Client: What surface does this binder cover on the serine/threonine-protein kinase RsbW from Streptoalloteichus?

Target: MRRGDGRPGTATDSGRAATNGHGDGGHTAVTNGRAWRTDPVTRVELRLDAAVENLPLLRLVAGDLAMRRDHDLDTISDVQMAVDEAAAALLEVIVGSDTLCCRFEAAPDAVRVSLEAWSAAPAGPDQDSLGWRLLTALVDVVRVSVTAAAGGGHRVCVEFTRTPAGSEAP

Starting binder: MSEKEEAKEAFKELLEKIAKNNIKISPRFAKIFLDLLEELEDEEEIEELYEKMSFKEDIRKAIEEALK

Modelled complex:
Amino acid sequence: MRRGDGRPGTATDSGRAATNGHGDGGHTAVTNGRAWRTDPVTRVELRLDAAVENLPLLRLVAGDLAMRRDHDLDTISDVQMAVDEAAAALLEVIVGSDTLCCRFEAAPDAVRVSLEAWSAAPAGPDQDSLGWRLLTALVDVVRVSVTAAAGGGHRVCVEFTRTPAGSEAP
Amino acid sequence: MSEKEEAKEAFKELLEKIAKNNIKISPRFAKIFLDLLEELEDEEEIEELYEKMSFKEDIRKAIEEALK
Repeated sequence: MRRGDGRPGTATDSGRAATNGHGDGGHTAVTNGRAWRTDPVTRVELRLDAAVENLPLLRLVAGDLAMRRDHDLDTISDVQMAVDEAAAALLEVIVGSDTLCCRFEAAPDAVRVSLEAWSAAPAGPDQDSLGWRLLTALVDVVRVSVTAAAGGGHRVCVEFTRTPAGSEAP
Repeated sequence: MSEKEEAKEAFKELLEKIAKNNIKISPRFAKIFLDLLEELEDEEEIEELYEKMSFKEDIRKAIEEALK
């Protein structure tokens, strides 16, 4: 008898991916117990020059990740527009930074985007701007944080979350 | 009707024309933009809203087609 090889699937496969269509990567797991690989989230991180000319790249990445998780066209479009507005809002307020760090997390039930930059000033985005109002209307949650940076200055972060079901509410 | 109200009506009519050109504009998307449009104070803000809407490639192309 083989030791519990941890192939969890049901009848046939355990330890890594189920079959039934099991085709799920044969090298998915560490052989020795570990469950970290069960997270279905796709993550991408970009570091870009903090310039509006780079926003099309952010839209491209956001759209591709949402599409790969089978989000509908409305969700994809809303996320793409939201990332533009969030990035523009961040770029308008940061002082002394030339780099934007962007993190995308695409899961079947949500897309989350985090935009972050260093700033000499403690100011966060203008929440009365037209772009900010558009951002908050396009997504389910927007969060802003301004926190002290270890070497001085501030870390300014804008994060939003969009779920597919929320797009049909009204 | 003020110039602001005329600009808002023109924007609304443009959205409707785009929808007739078989670009899929969901009722939710249109409502977001119409609600924002009602809050705007002057023509510069309306133009900014228009530019934000046109940033999407499909919508920009439909606007260009509609404005011929």

Consultant: Its second and third helices cover a mostly helical patch, including the target's Met81, Leu130 and Leu134 and charged residues such as Asp78 and Arg133. All structures and binding effects here are model predictions, so experiments might disagree.

Client: Round one changes the binder with Leu49→Glu. That leucine rests against the target's Leu130.

Consultant: Predicted affinity is lower, so we keep the starting design. No reliable pose emerges, but a charge probably suits this nonpolar contact poorly.

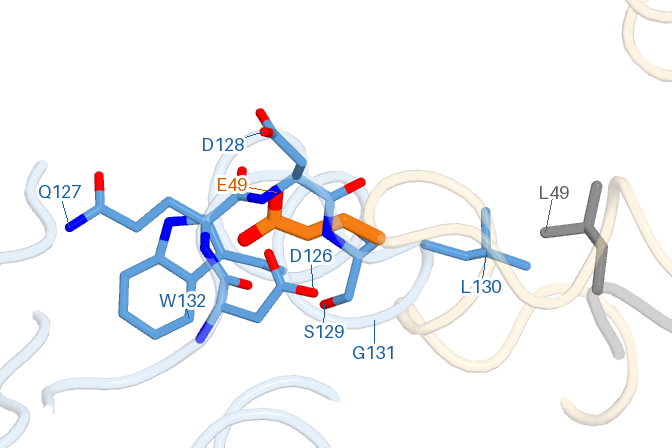
Leu49→Glu overlaid on the earlier pose near target Leu130, with the old side chain gray, the new one orange and target residues blue. Only one of the repeated predictions is pictured each time, with dashes for its possible hydrogen bonds; some don't hold up in repeat predictions, and the text doesn't count them.

Client: Binder Glu48 also touches target Leu130. What about Glu48→Gln?

Consultant: It is predicted to be harmless, without a gain, and is not kept. The charge may be dispensable, though the pose is too uncertain to say.

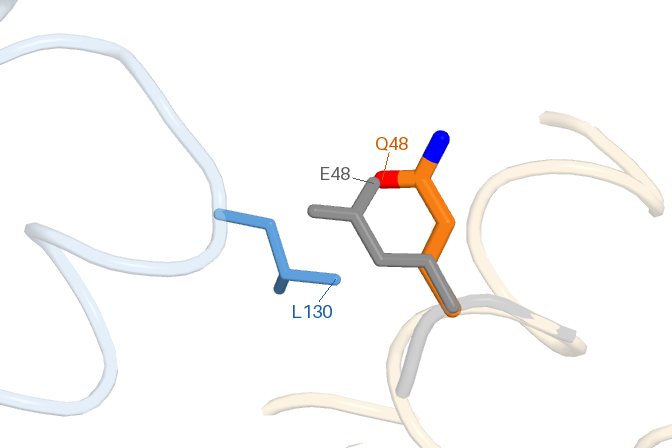
Glu48→Gln beside target Leu130.

Client: And Ile63→Ala? This third-helix isoleucine has no stable target contact.

Consultant: That is predicted to boost binding, giving a new best design so far. Alanine grazes the target's Leu73, Ile76 and Gln80; its smaller size may let the helix settle closer.

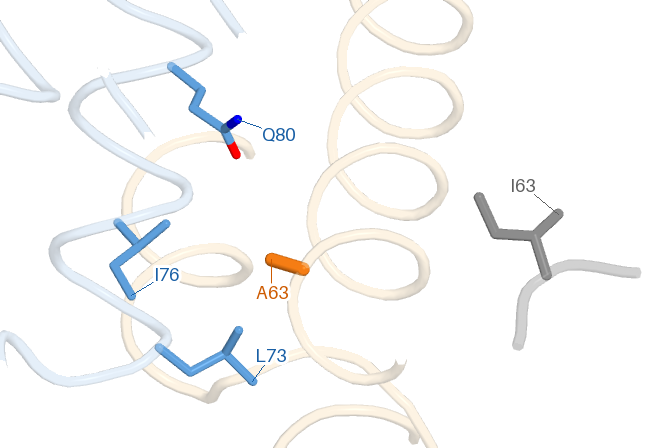
Ile63→Ala near target Leu73, Ile76 and Gln80, with the old binder overlaid on the new pose.

Client: How about Leu36→Glu, where the second helix lies against target Arg133 and Leu134?

Consultant: Predicted affinity is far lower, and leucine stays. The binder cannot be placed confidently. Glutamate might pair with the arginine, but losing hydrophobic packing probably costs more.

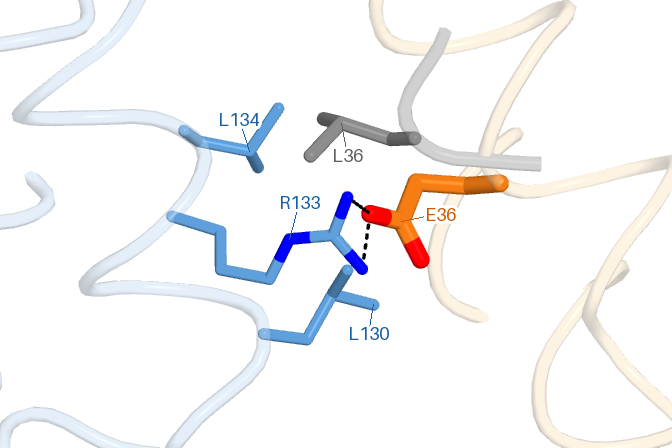
Leu36→Glu with target Leu130, Arg133 and Leu134.

Client: Take Arg28→Val + Leu67→Met. The arginine forms a salt bridge with target Asp78, near Arg162, and the leucine touches target Met67.

Consultant: The pair underperforms badly in silico and is dropped, with no dependable pose. Valine cannot form that salt bridge, but either substitution could be responsible.

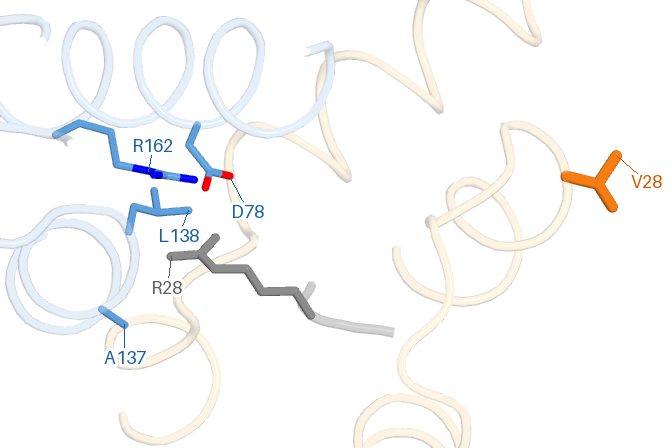
Arg28→Val overlaid on the earlier pose near target Asp78 and Arg162.

Client: What of Asp42→Thr + Phe55→Lys? Asp42 is in a loop without steady target contact; Phe55 leans on target Arg59 and Met81.

Consultant: Predicted affinity is much higher, and both enter the best design so far. Lys55 forms a salt bridge with target Asp84, while Thr42 still makes no lasting contact. The charge pair is the likelier cause, though this round cannot separate them.

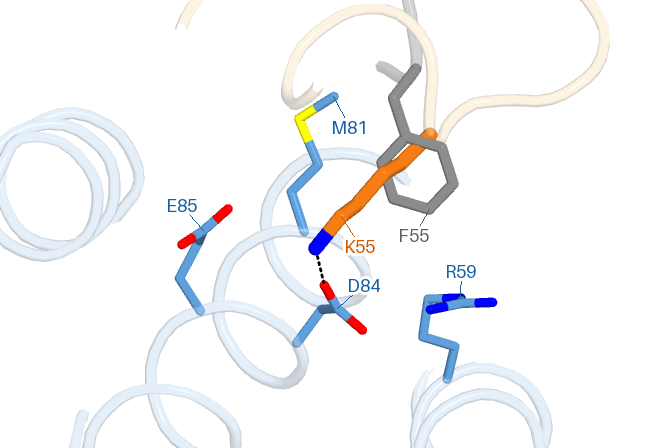
Phe55→Lys among target Arg59, Met81, Asp84 and Glu85.

Client: Then Lys56→Phe? The lysine hydrogen-bonds to target Ser77 and touches Met81.

Consultant: It is predicted to diminish binding, so lysine remains. The ring contacts target Arg59, Gln80 and Met81, apparently without making up for the hydrogen bond in this design.

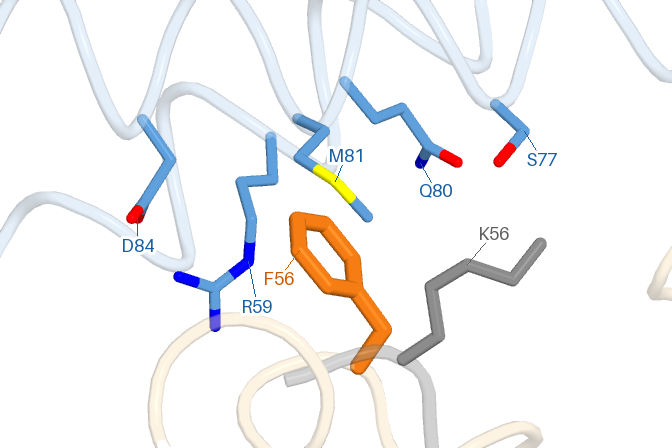
Lys56→Phe near target Arg59, Ser77, Gln80 and Met81.

Client: Consider Ser26→His + Glu39→Lys. The loop serine hydrogen-bonds to target Asp74, and the glutamate pairs with Arg133.

Consultant: Together they are predicted to be very harmful, and neither is kept. Histidine only brushes Asp74, while lysine puts a positive charge beside Arg133. Both the missing bond and the repulsion could contribute.

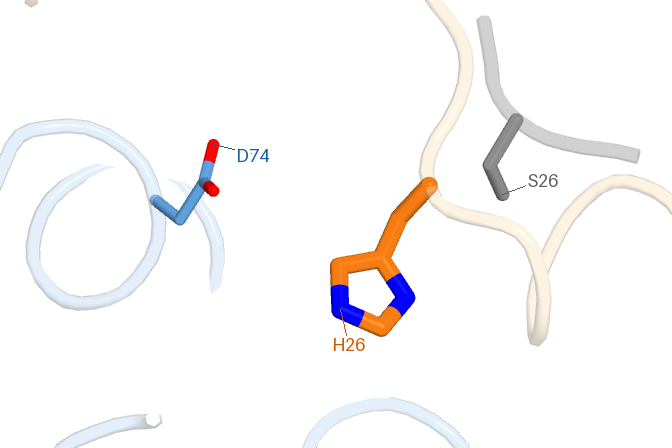
Ser26→His by target Asp74, with the old binder overlaid on the new pose.

Client: What does Phe29→Asn do? That second-helix ring sits against target Met81.

Consultant: It outperforms the best design so far in silico and is adopted. Asparagine hydrogen-bonds to target Asp78, and the pose shifts: binder Lys56 also pairs with Asp78, and binder Lys55 reaches Met81 as binder Phe33 leaves it. A smaller, polar residue seems to suit this acidic spot.

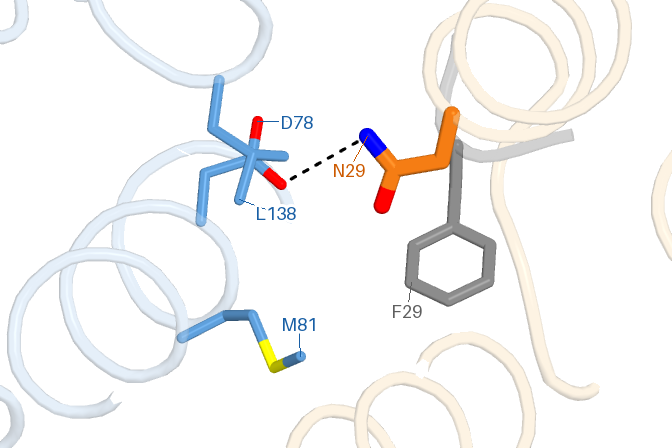
Phe29→Asn with target Asp78, Met81 and Leu138.

Client: Now Glu48→Lys + Lys55→Ser. Glu48 touches target Leu130; Lys55 pairs with Asp84 and touches Met81, close to the like-charged Arg59.

Consultant: Predicted affinity is far lower, so both are discarded. The pose moves, with Lys48 just skimming Leu130 and Ser55 skimming Arg59. Losing the Asp84 bridge is a plausible cause, but it is not isolated.

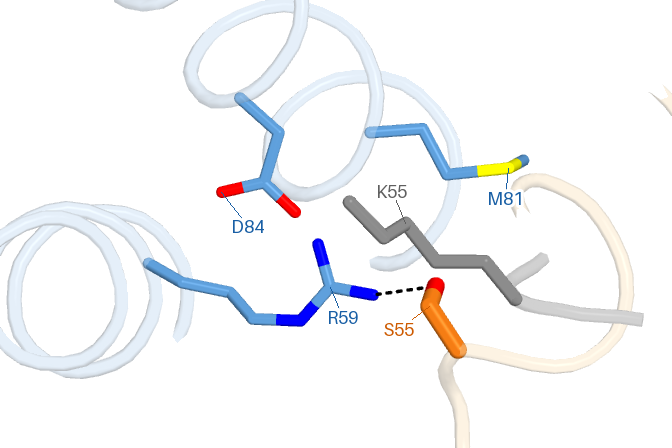
Lys55→Ser near target Arg59, Met81 and Asp84.

Client: And Leu36→Val? The leucine now spans target Leu130, Arg133 and Leu134.

Consultant: Valine underperforms in silico and is left out. It keeps Arg133 and Leu134 but misses Leu130, and binder Asn29 loses its bond to target Asp78. Reach probably matters here as well as hydrophobicity.

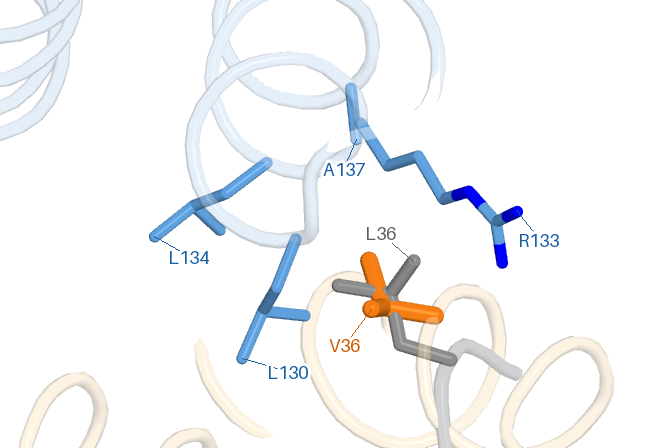
Leu36→Val with target Leu130, Arg133, Leu134 and Ala137.

Client: What about Leu49→Glu in the present design, where leucine still meets target Leu130?

Consultant: It is predicted to diminish binding sharply and is again rejected. The pose is unresolved once more, but both results suggest that Leu130 favors a nonpolar partner here.

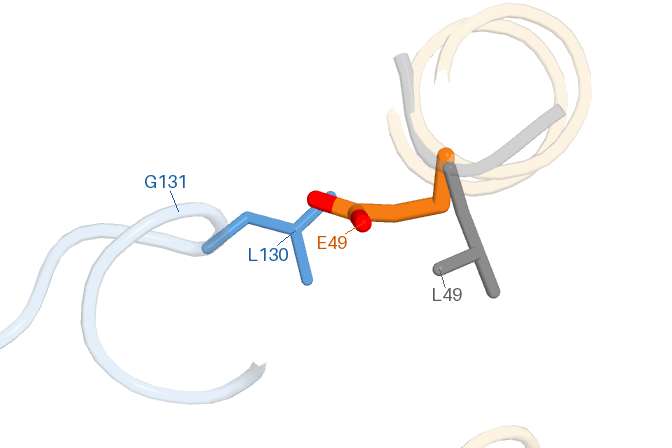
Leu49→Glu overlaid on the earlier pose by target Leu130 and Gly131.

Client: And Lys56→Phe again? Besides contacting target Ser77 and Met81, the lysine now pairs with Asp78.

Consultant: This time predicted affinity is about unchanged, and we retain lysine. The ring lies against Ser77 and Met81. The contacts do not explain why giving up both polar bonds is tolerated now.

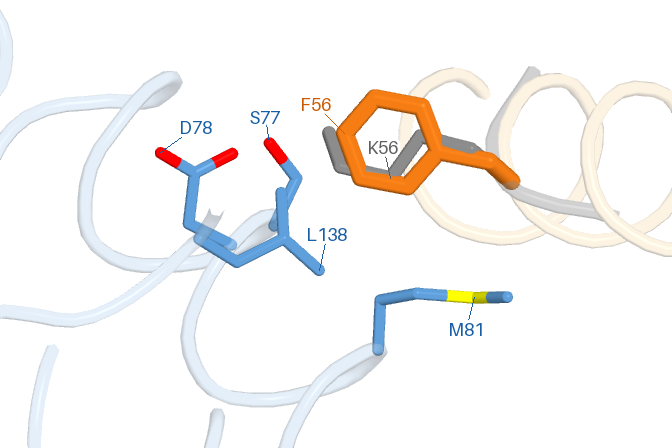
Lys56→Phe with target Ser77, Asp78 and Met81.

Client: Take Arg28→Tyr + Glu64→Ile. Arg28 pairs with target Asp78 and hydrogen-bonds to the backbone of Ala137 and Leu138; Glu64 touches Leu73.

Consultant: The combination is predicted to be very harmful and goes no further. Tyrosine hardly reaches Asp78 or Ala137. Isoleucine still meets Leu73, but binder Leu67 loses target Leu73 and Ile76. I suspect the lost arginine bonds, though either substitution may contribute.

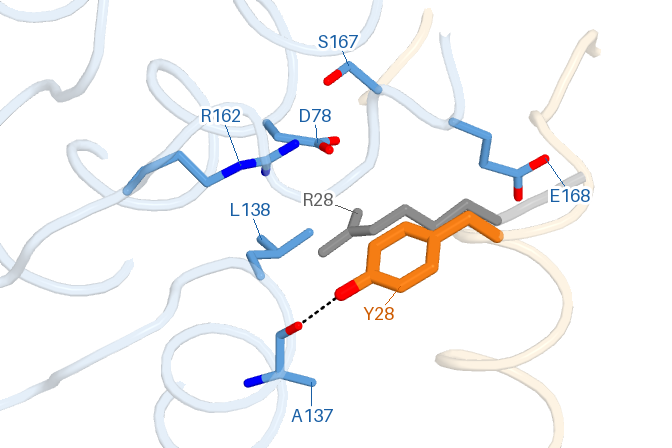
Arg28→Tyr near target Asp78, Ala137, Leu138 and Arg162.

Client: How does Lys55→Ala + Ala63→Lys fare? Lys55 holds target Asp84 and Met81; Ala63 grazes Met67, Leu73, Ile76 and Gln80.

Consultant: It underperforms heavily in silico, so neither carries forward. Ala55 has no steady contact. Lys63 presses on target Gly63 and Ile76, and binder Arg60 loses its bridge to target Asp74. Both crowding and lost charge pairs are plausible causes.

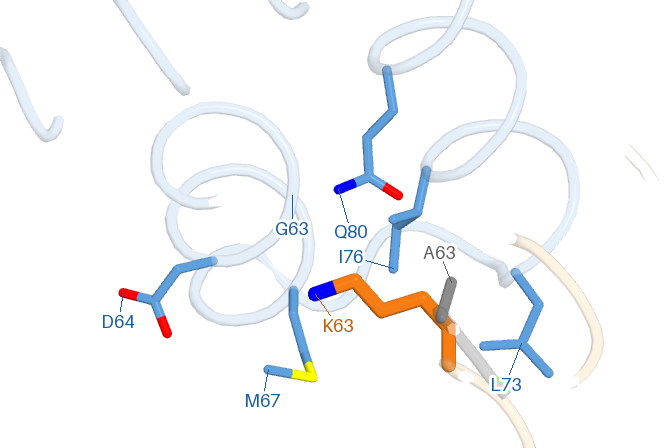
Ala63→Lys near target Gly63, Met67, Leu73, Ile76 and Gln80.

Client: What about Arg60→Tyr? The arginine lies along target Leu73 and Ser77 and pairs with Asp74.

Consultant: That is predicted to be harmless but no improvement, so arginine stays. Tyrosine preserves the packing, and binder Ser26 gains a hydrogen bond to Asp74, perhaps offsetting the lost bridge.

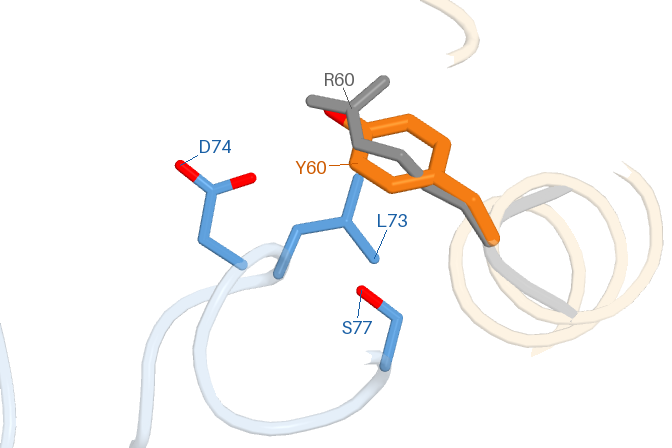
Arg60→Tyr with target Leu73, Asp74 and Ser77.

Client: Suppose we make Ala63→Ile, replacing the alanine that lightly touches target Met67, Leu73, Ile76 and Gln80.

Consultant: Predicted affinity is much lower, and alanine is retained. Isoleucine finds no stable contact, and distant interactions go, including binder Glu39's bridge to target Arg133. Its bulk may disturb how the whole binder sits.

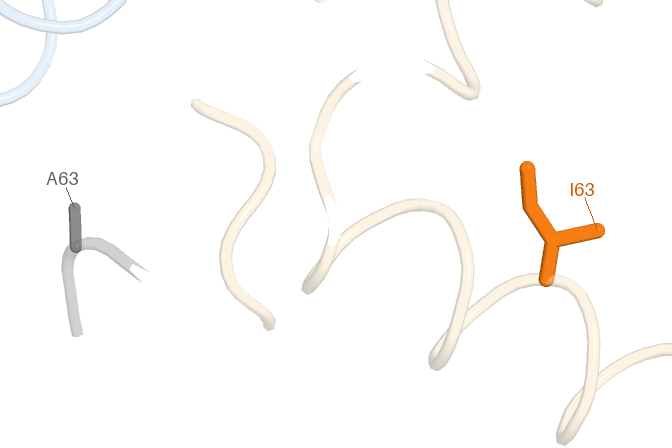
Ala63→Ile, with the old binder overlaid on the new pose and no target residue close enough to draw.

Client: And Ala63→Gly, at that same light contact?

Consultant: Glycine is predicted to be harmful, so it is not adopted. It grazes only target Leu73, and binder Ala66 loses target Met67. Alanine's methyl group probably provides a little packing and steadies the helix without crowding.

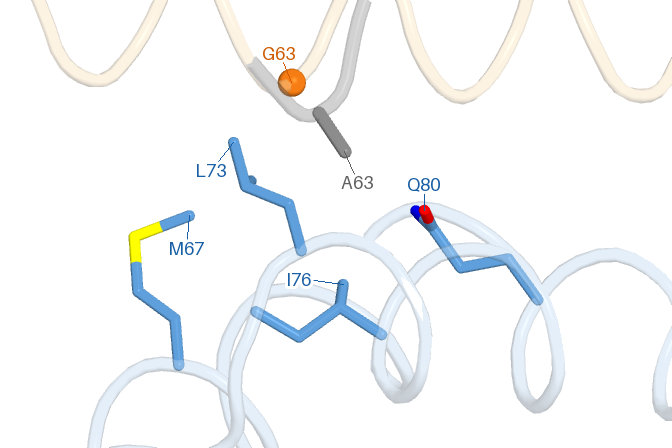
Ala63→Gly near target Met67, Leu73, Ile76 and Gln80.

Client: What about Asn21→Asp, at a loop position with no steady target contact?

Consultant: It is predicted to be helpful and joins the best design so far. Aspartate makes no lasting contact either, so the interface contacts leave this gain unexplained.

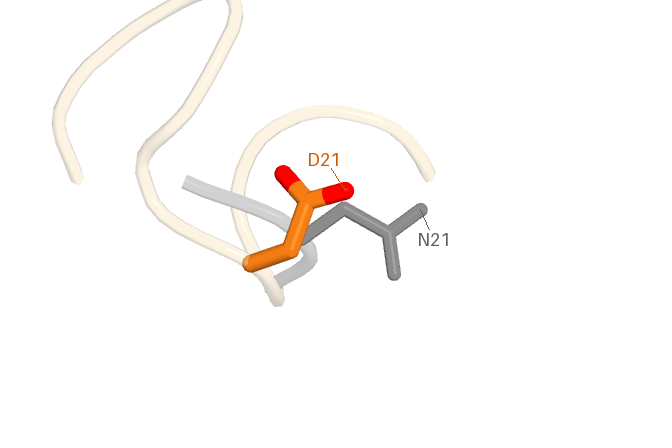
Asn21→Asp, with no target residue close enough to draw.

Client: Which design comes out best overall?

Consultant: The one carrying Asn21→Asp + Phe29→Asn + Asp42→Thr + Phe55→Lys + Ile63→Ala. It far outperforms the start in silico, and its interface is confidently predicted.

Final binder: MSEKEEAKEAFKELLEKIAKDNIKISPRNAKIFLDLLEELETEEEIEELYEKMSKKEDIRKAAEEALK

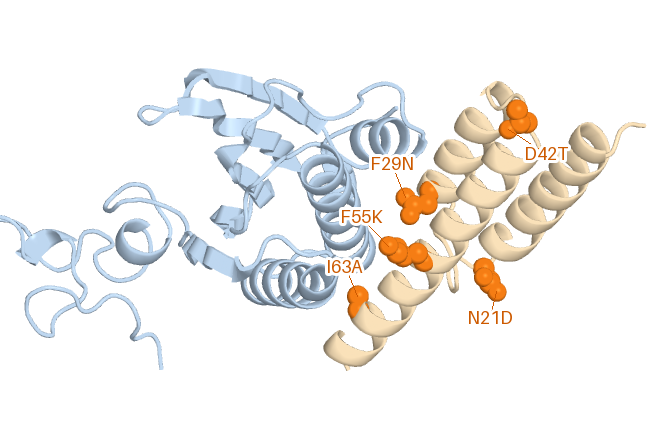
The final complex, with the target pale blue, the binder pale orange and side chains that differ from the start as orange spheres.

Client: So what does this target want from a binder?

Consultant: The predictions favor hydrophobic packing around the target's Leu130 and Leu134, especially from leucines at binder positions 36 and 49. Binder Ile59 and Leu67 add packing along the target's Ser77 and Met67 regions, though neither is tested alone.

They also favor complementary polar partners: binder Asn29 and Arg28 for target Asp78, binder Lys55 for target Asp84, and binder Glu39 for target Arg133. Of these, only Asn29 is supported by a single substitution. Binder position 63 does best with a small alanine, while position 60 tolerates tyrosine and position 56 tolerates phenylalanine only in some contexts.

The models argue against glutamate at binder positions 36 or 49, a shorter side chain at 36, and bulk or glycine at 63. Less certainly, they discourage removing the positive charges at 28 and 55 or placing one opposite the target's Arg133.